# Design review: a nanobody against a putative pterin-4-alpha-carbinolamine dehydratase

The target is a putative pterin-4-alpha-carbinolamine dehydratase from bacteria. Its binding site is mostly helical, mixing alanines and leucines with charged side chains and a few loop residues.

Target sequence: MRKRPSSRRVTKATPLPEADAARRLSAREARSRLQGLGGWTLKGGGIRKAYEFGDFLAAMRFVNRVASAAERACHHPDIDIRWNRVLLTLTTHDAGGLTSRDFALAGSCDRLAAAIS

Starting design, a nanobody (VHH) of 121 residues: QVQLQESGGGLVQPGGSLRLSCAASGFTSGDAEWSWVRQAPGEGREWVSTIFAILGLTYYADSVEGRFTIARDNVKNTLYLLMDSLKSDDTAVYYCARSDIPSSGGEYQYWGQGTQVTVSS

Predicted starting complex, target first:
């Protein structure tokens, strides 16, 4: 007889019932969302940012934290790692463009990067 | 018109617990970065915790991780901060802060008036 840990409602990970959460954003909406983010730019239907760290191990710590967040969010960036530089690209393939999820994950990644430096 | 209203502050002994609430009204957008930020007397603002609710992601300052829990009630549009194992260093005015656009720099569009938490040593 094995006992599973009981769950509590305090940590329930239920996405907000956003009417527009999965909606493809217009170019105007995307530009407006970018104003709150430093270093992110529009590229080919997505947004992207290059991060630079002090060495390769710091870059890899960042990548591993991003991977963890992406798995929990069920939303994954393209990740290009070149020594101490990491390029993240975000888009929502199912929507054919950018959604609020892309911008939320971009903000989350910036917060993770700040914790490395 | 957008408003944030905090409640639940008070005086507690070290090791005690409190639950702060932040009721949001007047919002027409559901995509929000919601945070708790605190300010002790004579000090700058200190980020405490953030929730990215659309992603189900939560983050905590090192000073509070393991002791504090941020949560959101989707029906009531209310943000909570459950504070356990309180220390005198946690004494501060706690602000609820929210943005419709996630922000890298901790600049928030909307702020509450704050609720005082006092932990007497």
């Amino acid at each position: 007889m094995r006992k599973r840990p009981s769950s509590r409602r305090v940590t329930k990970a239920t996405p907000l019932p956003e009417a527009d959460a999965a909606r493809r954003l217009s170019a105007r909406e995307a530009r407006s969302r970018l104003q709150g983010l430093g270093g992110w730019t529009l590229k080919g239907g997505g947004i992207r940012k290059a991060y630079e760290f002090g060495d390769f191990l710091a870059a890899m710590r960042f990548v591993n934290r991003v991977a963890s967040a992406a798995e929990r969010a069920c939303h994954h960036p393209d990740i290009d790692i070149r020594w101490n530089r990491v390029l993240l690209t975000l888009t929502t393939h199912d929507a054919g463009g950018l959604t609020s999820r892309d911008f939320a994950l971009a903000g989350s990644c910036d917060r993770l990067a700040a914790a490395i430096s | 018109q957008v408003q944030l209203q905090e409640s639940g502050g008070g005086l507690v002994q070290p090791g005690g617990s409190l639950r702060l609430s932040c009721a949001a009204s007047g919002f027409t957008s559901g995509d929000a970065e919601w945070s708790w930020v605190r300010q002790a007397p004579g000090e700058g603002r200190e980020w405490v915790s953030t929730i990215f609710a659309i992603l189900g992601l939560t983050y905590y300052a090192d000073s509070v991780e393991g002791r504090f829990t941020i949560a959101r009630d989707n029906v009531k549009n209310t943000l909570y901060l459950l504070m356990d194992s309180l220390k005198s260093d946690d004494t501060a005015v706690y602000y609820c802060a929210r943005s419709d656009i996630p922000s890298s720099g901790g600049e928030y569009q909307y702020w509450g008036q704050g609720t005082q938490v006092t932990v007497s040593s």

Numbering runs sequentially along each chain and follows no antibody scheme. All structures and outcomes here are computed predictions, with no assay behind them.

In the starting model, the binder's CDR2 lays F52, I54, L55, L57 and Y59 across the target's helices. In CDR1, D31 forms a salt bridge with target R33, and E33 with target R111. In CDR3, S104 hydrogen-bonds to target D110 and the backbone of target G38. Each step edits the baseline, meaning the best design so far.

## 1. I101→Y and E107→R

With I101→Y and E107→R, both in CDR3, the design comes out far ahead of the start in the prediction and becomes the baseline. The tyrosine rests against target R33 as the isoleucine does, and its ring may better suit arginine's flat guanidinium group. Neither residue at binder position 107 makes a lasting contact.

Elsewhere, binder T50 gains a hydrogen bond to target R111 and binder S103 meets target G36, while binder Y59 loses its hydrogen bond to target S108. Neither edit can be credited alone.

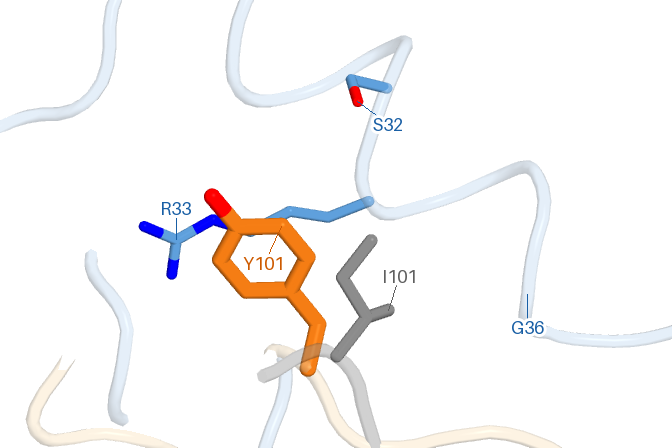
I101→Y, with the old side chain in gray, the new one in orange and target S32, R33 and G36 in blue. Dashes in these pictures mark polar contacts in a single prediction; only those that persist from model to model count as bonds in the text.

## 2. D31→S and G56→L

Together, D31→S in CDR1 and G56→L in CDR2 are predicted to be very harmful. The variant has no reliable placement on the target. In the baseline, D31 pairs with target R33 and hydrogen-bonds to target S100, and serine cannot preserve the charge pairing. Binder G56 has no regular partner, but replacing a glycine can strain a loop, so either edit could be responsible.

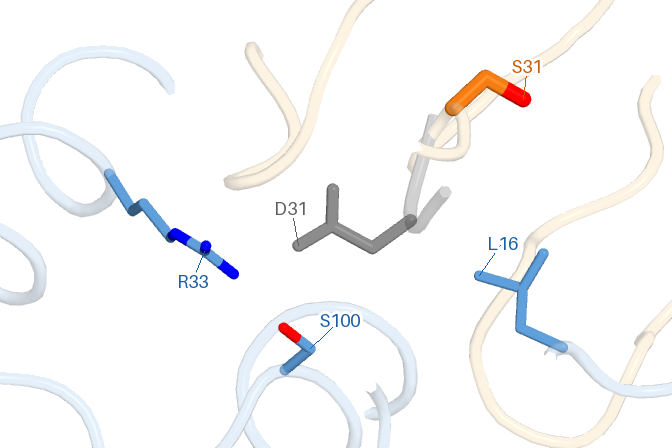
D31→S, overlaid on the baseline pose, with target L16, R33 and S100.

## 3. L55→Y and Y101→L

The prediction puts L55→Y with Y101→L far behind the baseline. Binder L55 nestles among target A73, R101, A104 and L105, a largely nonpolar patch where tyrosine may be too bulky. The second edit takes the aromatic ring away from target R33. No dependable complex emerges, so these explanations rest on the old contacts.

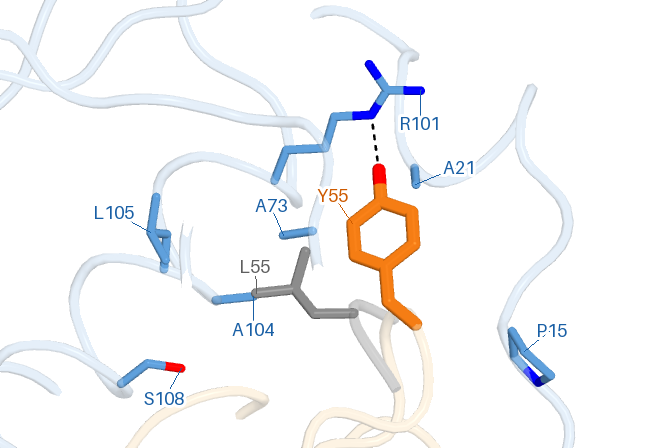
L55→Y with target P15, A21, A73, R101, A104, L105 and S108.

## 4. D31→Q and G106→E

Combining D31→Q with G106→E in CDR3 is predicted to do substantial harm. Glutamine can hydrogen-bond but lacks the charge that complements target R33. Binder G106 only grazes target R111, and although glutamate could in principle pair with that arginine, it also restricts the backbone. The variant's position is too uncertain to show what either new residue does.

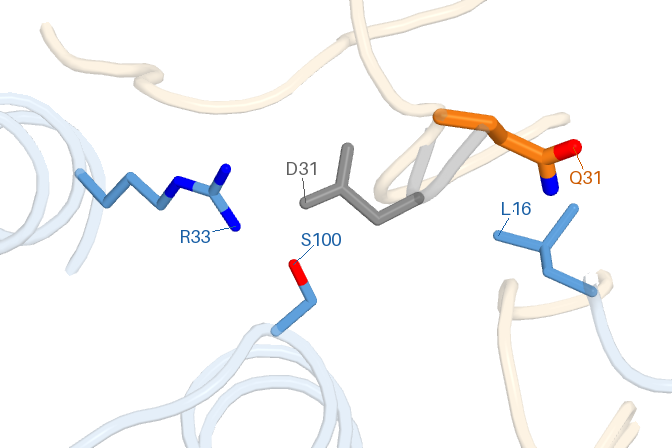
D31→Q, superposed on the baseline pose, beside target L16, R33 and S100.

## 5. W34→Q and D100→E

W34→Q in CDR1 and D100→E in CDR3 are jointly predicted to be helpful, and both enter the baseline. Neither position holds a contact with the target before or after, so the contacts do not explain the gain. An indirect effect on loop shape is possible.

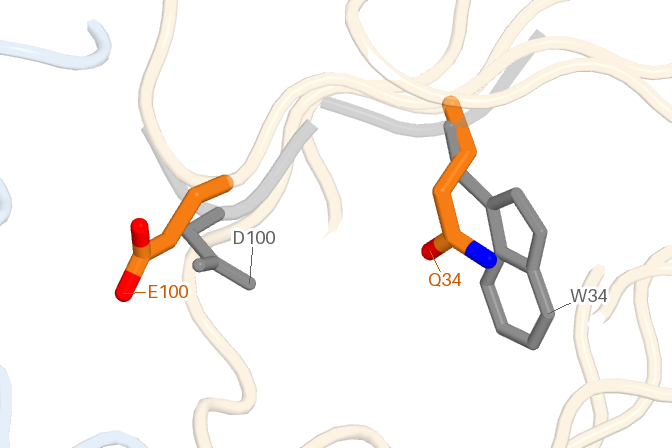
W34→Q and D100→E, with no target residue near enough to draw.

## 6. F52→T

On its own, F52→T in CDR2 leaves the design far behind in the prediction. The baseline's phenylalanine covers target A104, G107 and S108, small residues that let a broad ring approach the helix closely. Threonine is short and polar and probably cannot fill that space. With it, the binder finds no convincing pose.

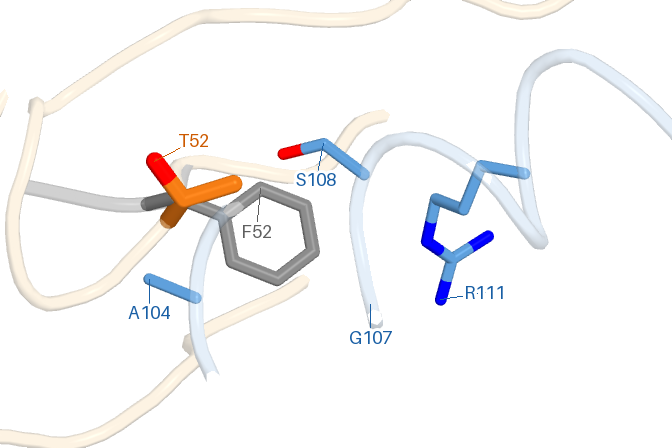
F52→T, laid over the baseline pose, with target A104, G107, S108 and R111.

## 7. Y101→I and S104→R

Reverting Y101→I while adding S104→R is predicted to be strongly harmful. In the baseline, S104 lies against target L37 and hydrogen-bonds to target D110 and the backbones of target G36 and G38. Arginine is probably too long for this close polar fit, and the reversion removes the ring beside target R33. The new contacts cannot be modelled reliably, and the two effects remain unseparated.

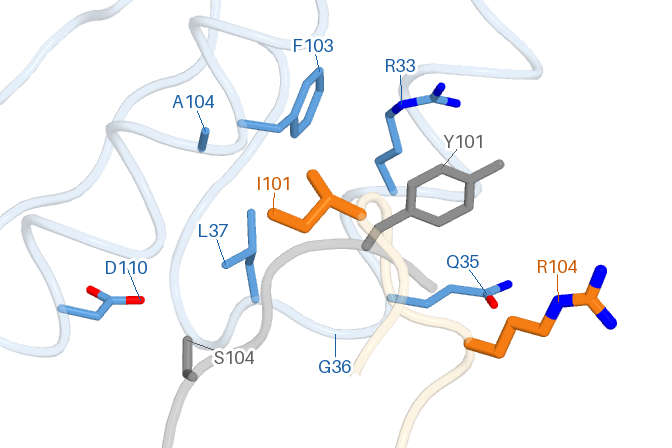
S104→R and Y101→I, overlaid on the baseline pose, with target R33, Q35, G36, L37, F103, A104 and D110.

## 8. L55→Q and S104→N

The variant carrying L55→Q and S104→N falls far behind in the prediction. Its binding mode is unresolved. Glutamine would bring a polar amide into the patch around target A73 and L105. Asparagine is polar like serine, but its extra bulk may disturb the hydrogen bonds to target G38 and D110.

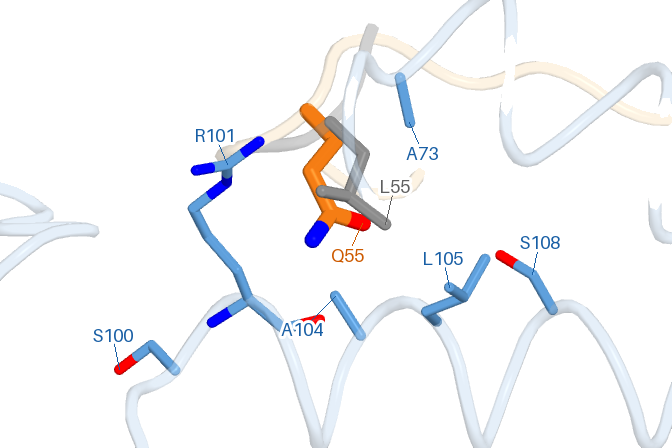
L55→Q, superposed on the baseline pose, among target A73, S100, R101, A104, L105 and S108.

## 9. G105→P

G105→P in CDR3 comes out ahead in the prediction and is carried forward. The glycine has no consistent partner, whereas proline presses against target D110 and R111. This single edit accounts for the gain, plausibly by adding contact surface and stiffening the loop next to binder S104.

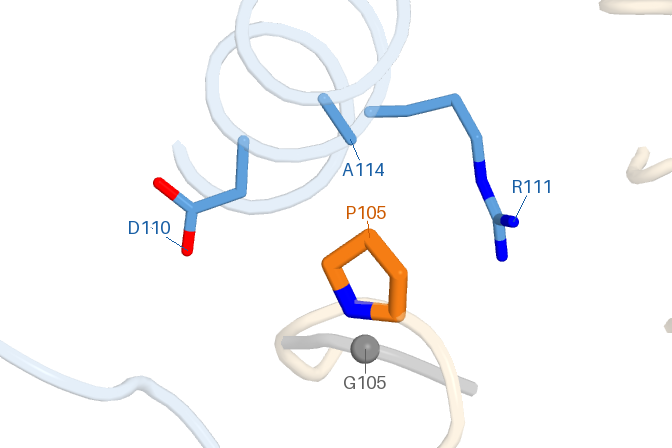
G105→P with target D110, R111 and A114.

## 10. Y101→I and P105→G

The reversions Y101→I and P105→G put the design far behind the new baseline in the prediction. Glycine gives up the packing against target D110 and R111, while isoleucine still touches target R33. Binder R107, which by now hydrogen-bonds to the backbone of target G36, loses that bond, though binder I54 gains a backbone hydrogen bond to target R101. The loss is larger than the gain in step 9, suggesting that the tyrosine matters too.

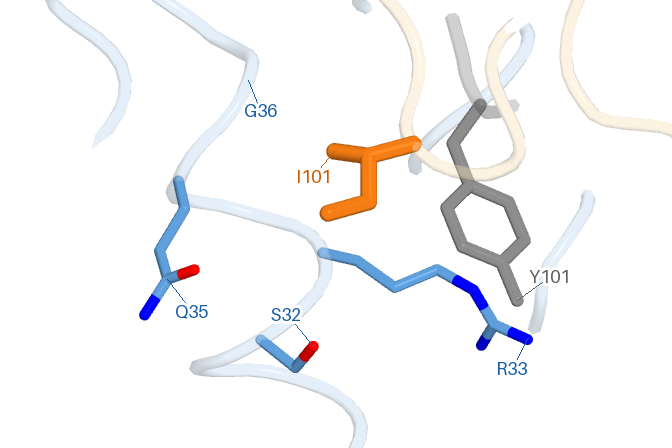
Y101→I near target S32, R33, Q35 and G36.

## 11. G30→D and P105→G

Pairing G30→D in CDR1 with P105→G is predicted to be harmful. Binder G30 brushes target P17, and aspartate makes no stable contact in its place. The proline's contacts with target D110 and R111 disappear again. That could explain the whole result, leaving the effect of G30→D unclear.

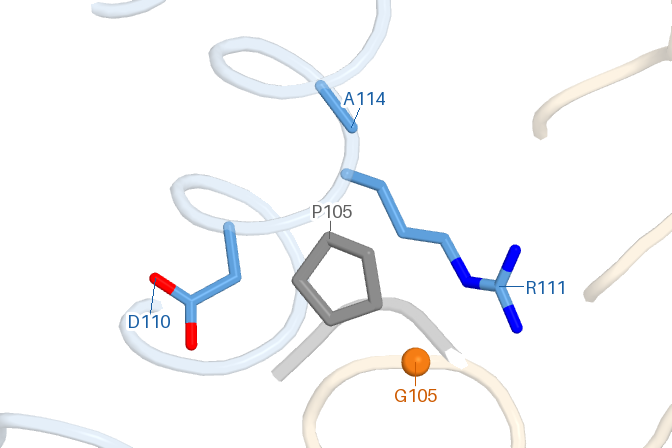
P105→G beside target D110, R111 and A114.

## 12. Y101→W and R107→L

With Y101→W and R107→L, the design trails far behind in the prediction. Tryptophan keeps the contact with target R33. Leucine's side chain cannot donate a hydrogen bond to the backbone of target G36 and only skims that residue. The missing bond is a plausible cause, although the larger ring may also fit less well.

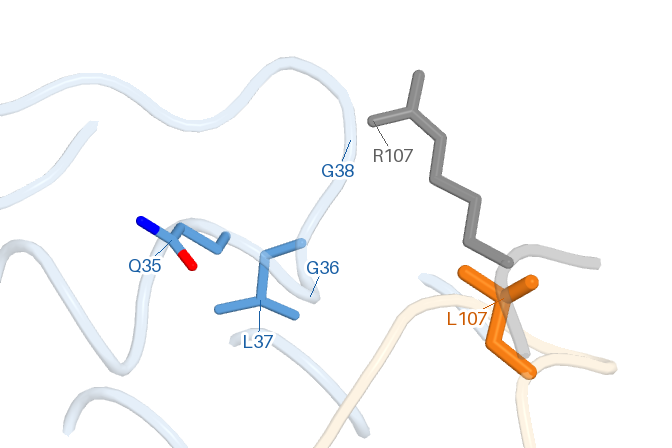
R107→L with target Q35, G36, L37 and G38.

## 13. L55→W

L55→W alone is predicted to be very harmful. The leucine's fit among target A73, R101, A104 and L105 gives way to a complex with no trustworthy pose. Tryptophan is also hydrophobic, so size or shape is the likely problem, consistent with the tyrosine variant in step 3.

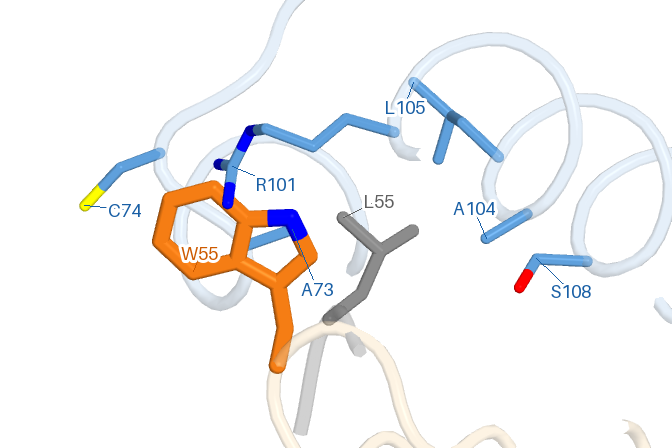
L55→W, laid over the baseline pose, with target A73, C74, R101, A104, L105 and S108.

## 14. L55→M and P102→W

L55→M together with P102→W in CDR3 comes out far behind in the prediction. Methionine trades leucine's branched shape for a flexible chain. Binder P102 sits against target F103 and A104, where tryptophan may crowd the interface and loosen the backbone. The variant cannot be placed with confidence, and whether methionine alone is tolerated stays open.

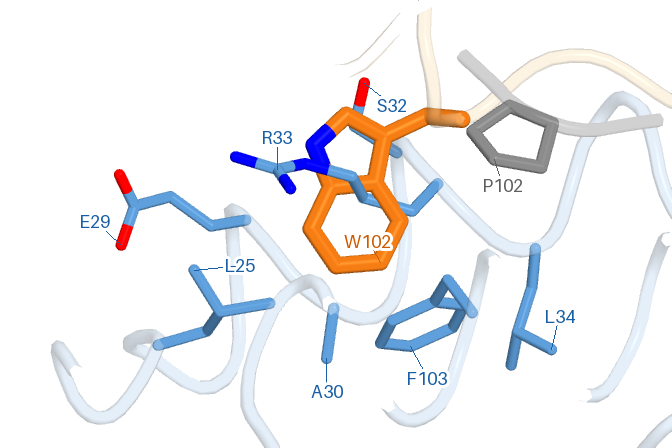
P102→W, overlaid on the baseline pose, with target L25, E29, A30, S32, R33, L34 and F103.

## 15. A53→V and Y101→S

The prediction finds A53→V in CDR2 with Y101→S highly harmful. Valine loses the alanine's faint contact with target E18. Serine hardly reaches target R33, and binder R107 loses its hydrogen bond to target G36. Removal of the ring seems the likelier cause, though this step does not isolate it.

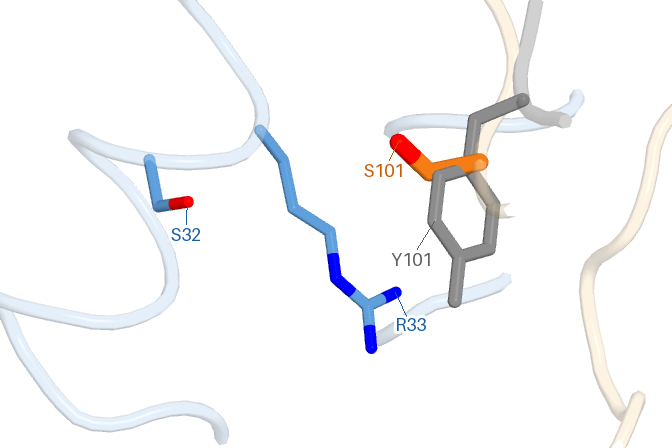
Y101→S beside target S32 and R33.

## 16. D31→L

The single edit D31→L lands far behind in the prediction. Leucine keeps neither the salt bridge to target R33 nor the hydrogen bond to target S100, and the binder shifts. Binder T50 loses its hydrogen bond to target R111, and binder S104 loses those to target G38 and D110, while binder Y59 regains its bond to target S108. This suggests that the aspartate anchors the wider interface, in keeping with steps 2 and 4.

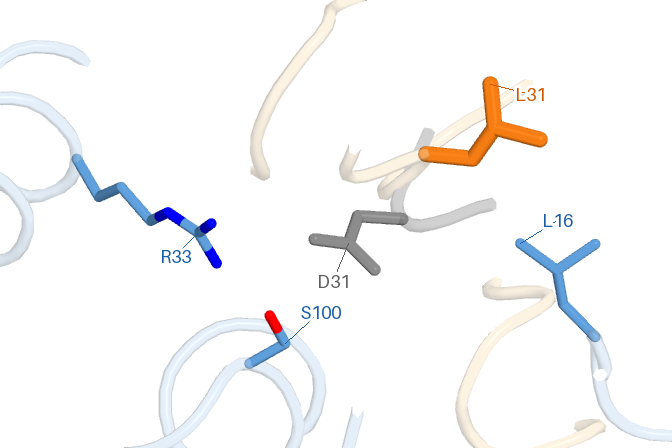
D31→L with target L16, R33 and S100.

## The final design

The best design is the baseline from step 9, carrying W34→Q, D100→E, I101→Y, G105→P and E107→R. It comes out far ahead of the start in the prediction, and its interface is modelled with confidence.

Final sequence: QVQLQESGGGLVQPGGSLRLSCAASGFTSGDAEQSWVRQAPGEGREWVSTIFAILGLTYYADSVEGRFTIARDNVKNTLYLLMDSLKSDDTAVYYCARSEYPSSPGRYQYWGQGTQVTVSS

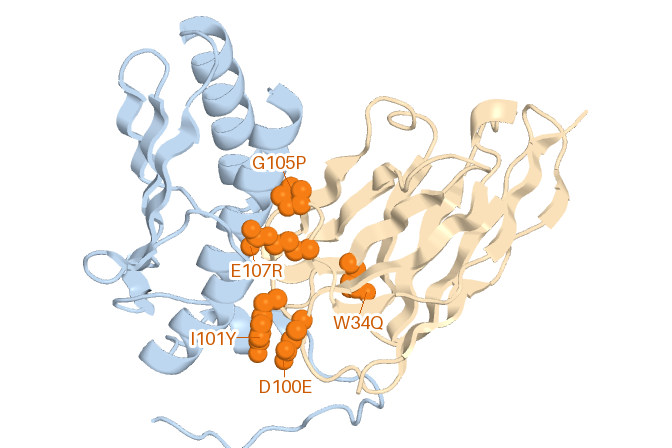
The whole final complex, with the target in pale blue, the binder in pale orange and side chains that differ from the start as orange spheres.

## What this target wants from a binder

The predictions favor a hydrophobic CDR2 flanked by charged and polar contacts. Single edits give the clearest support to aspartate at binder position 31 facing target R33, phenylalanine at 52 over target G107 and S108, leucine at 55 beside target A73 and L105, and proline at 105 against target D110 and R111.

Paired edits suggest, less firmly, keeping binder Y101 against target R33, a compact P102 by target F103, a small polar S104 along the target's G36–G38 loop, and R107 as a hydrogen-bond donor to that loop. Binder E33, W47, T50 and Y59 surround target R111, but no step tests them.

The predictions disfavor removing the charge at binder position 31, shrinking 52 or putting a large aromatic residue at 55. More tentatively, they also argue against a polar residue at 55, losing the ring at 101 and enlarging 102 or 104.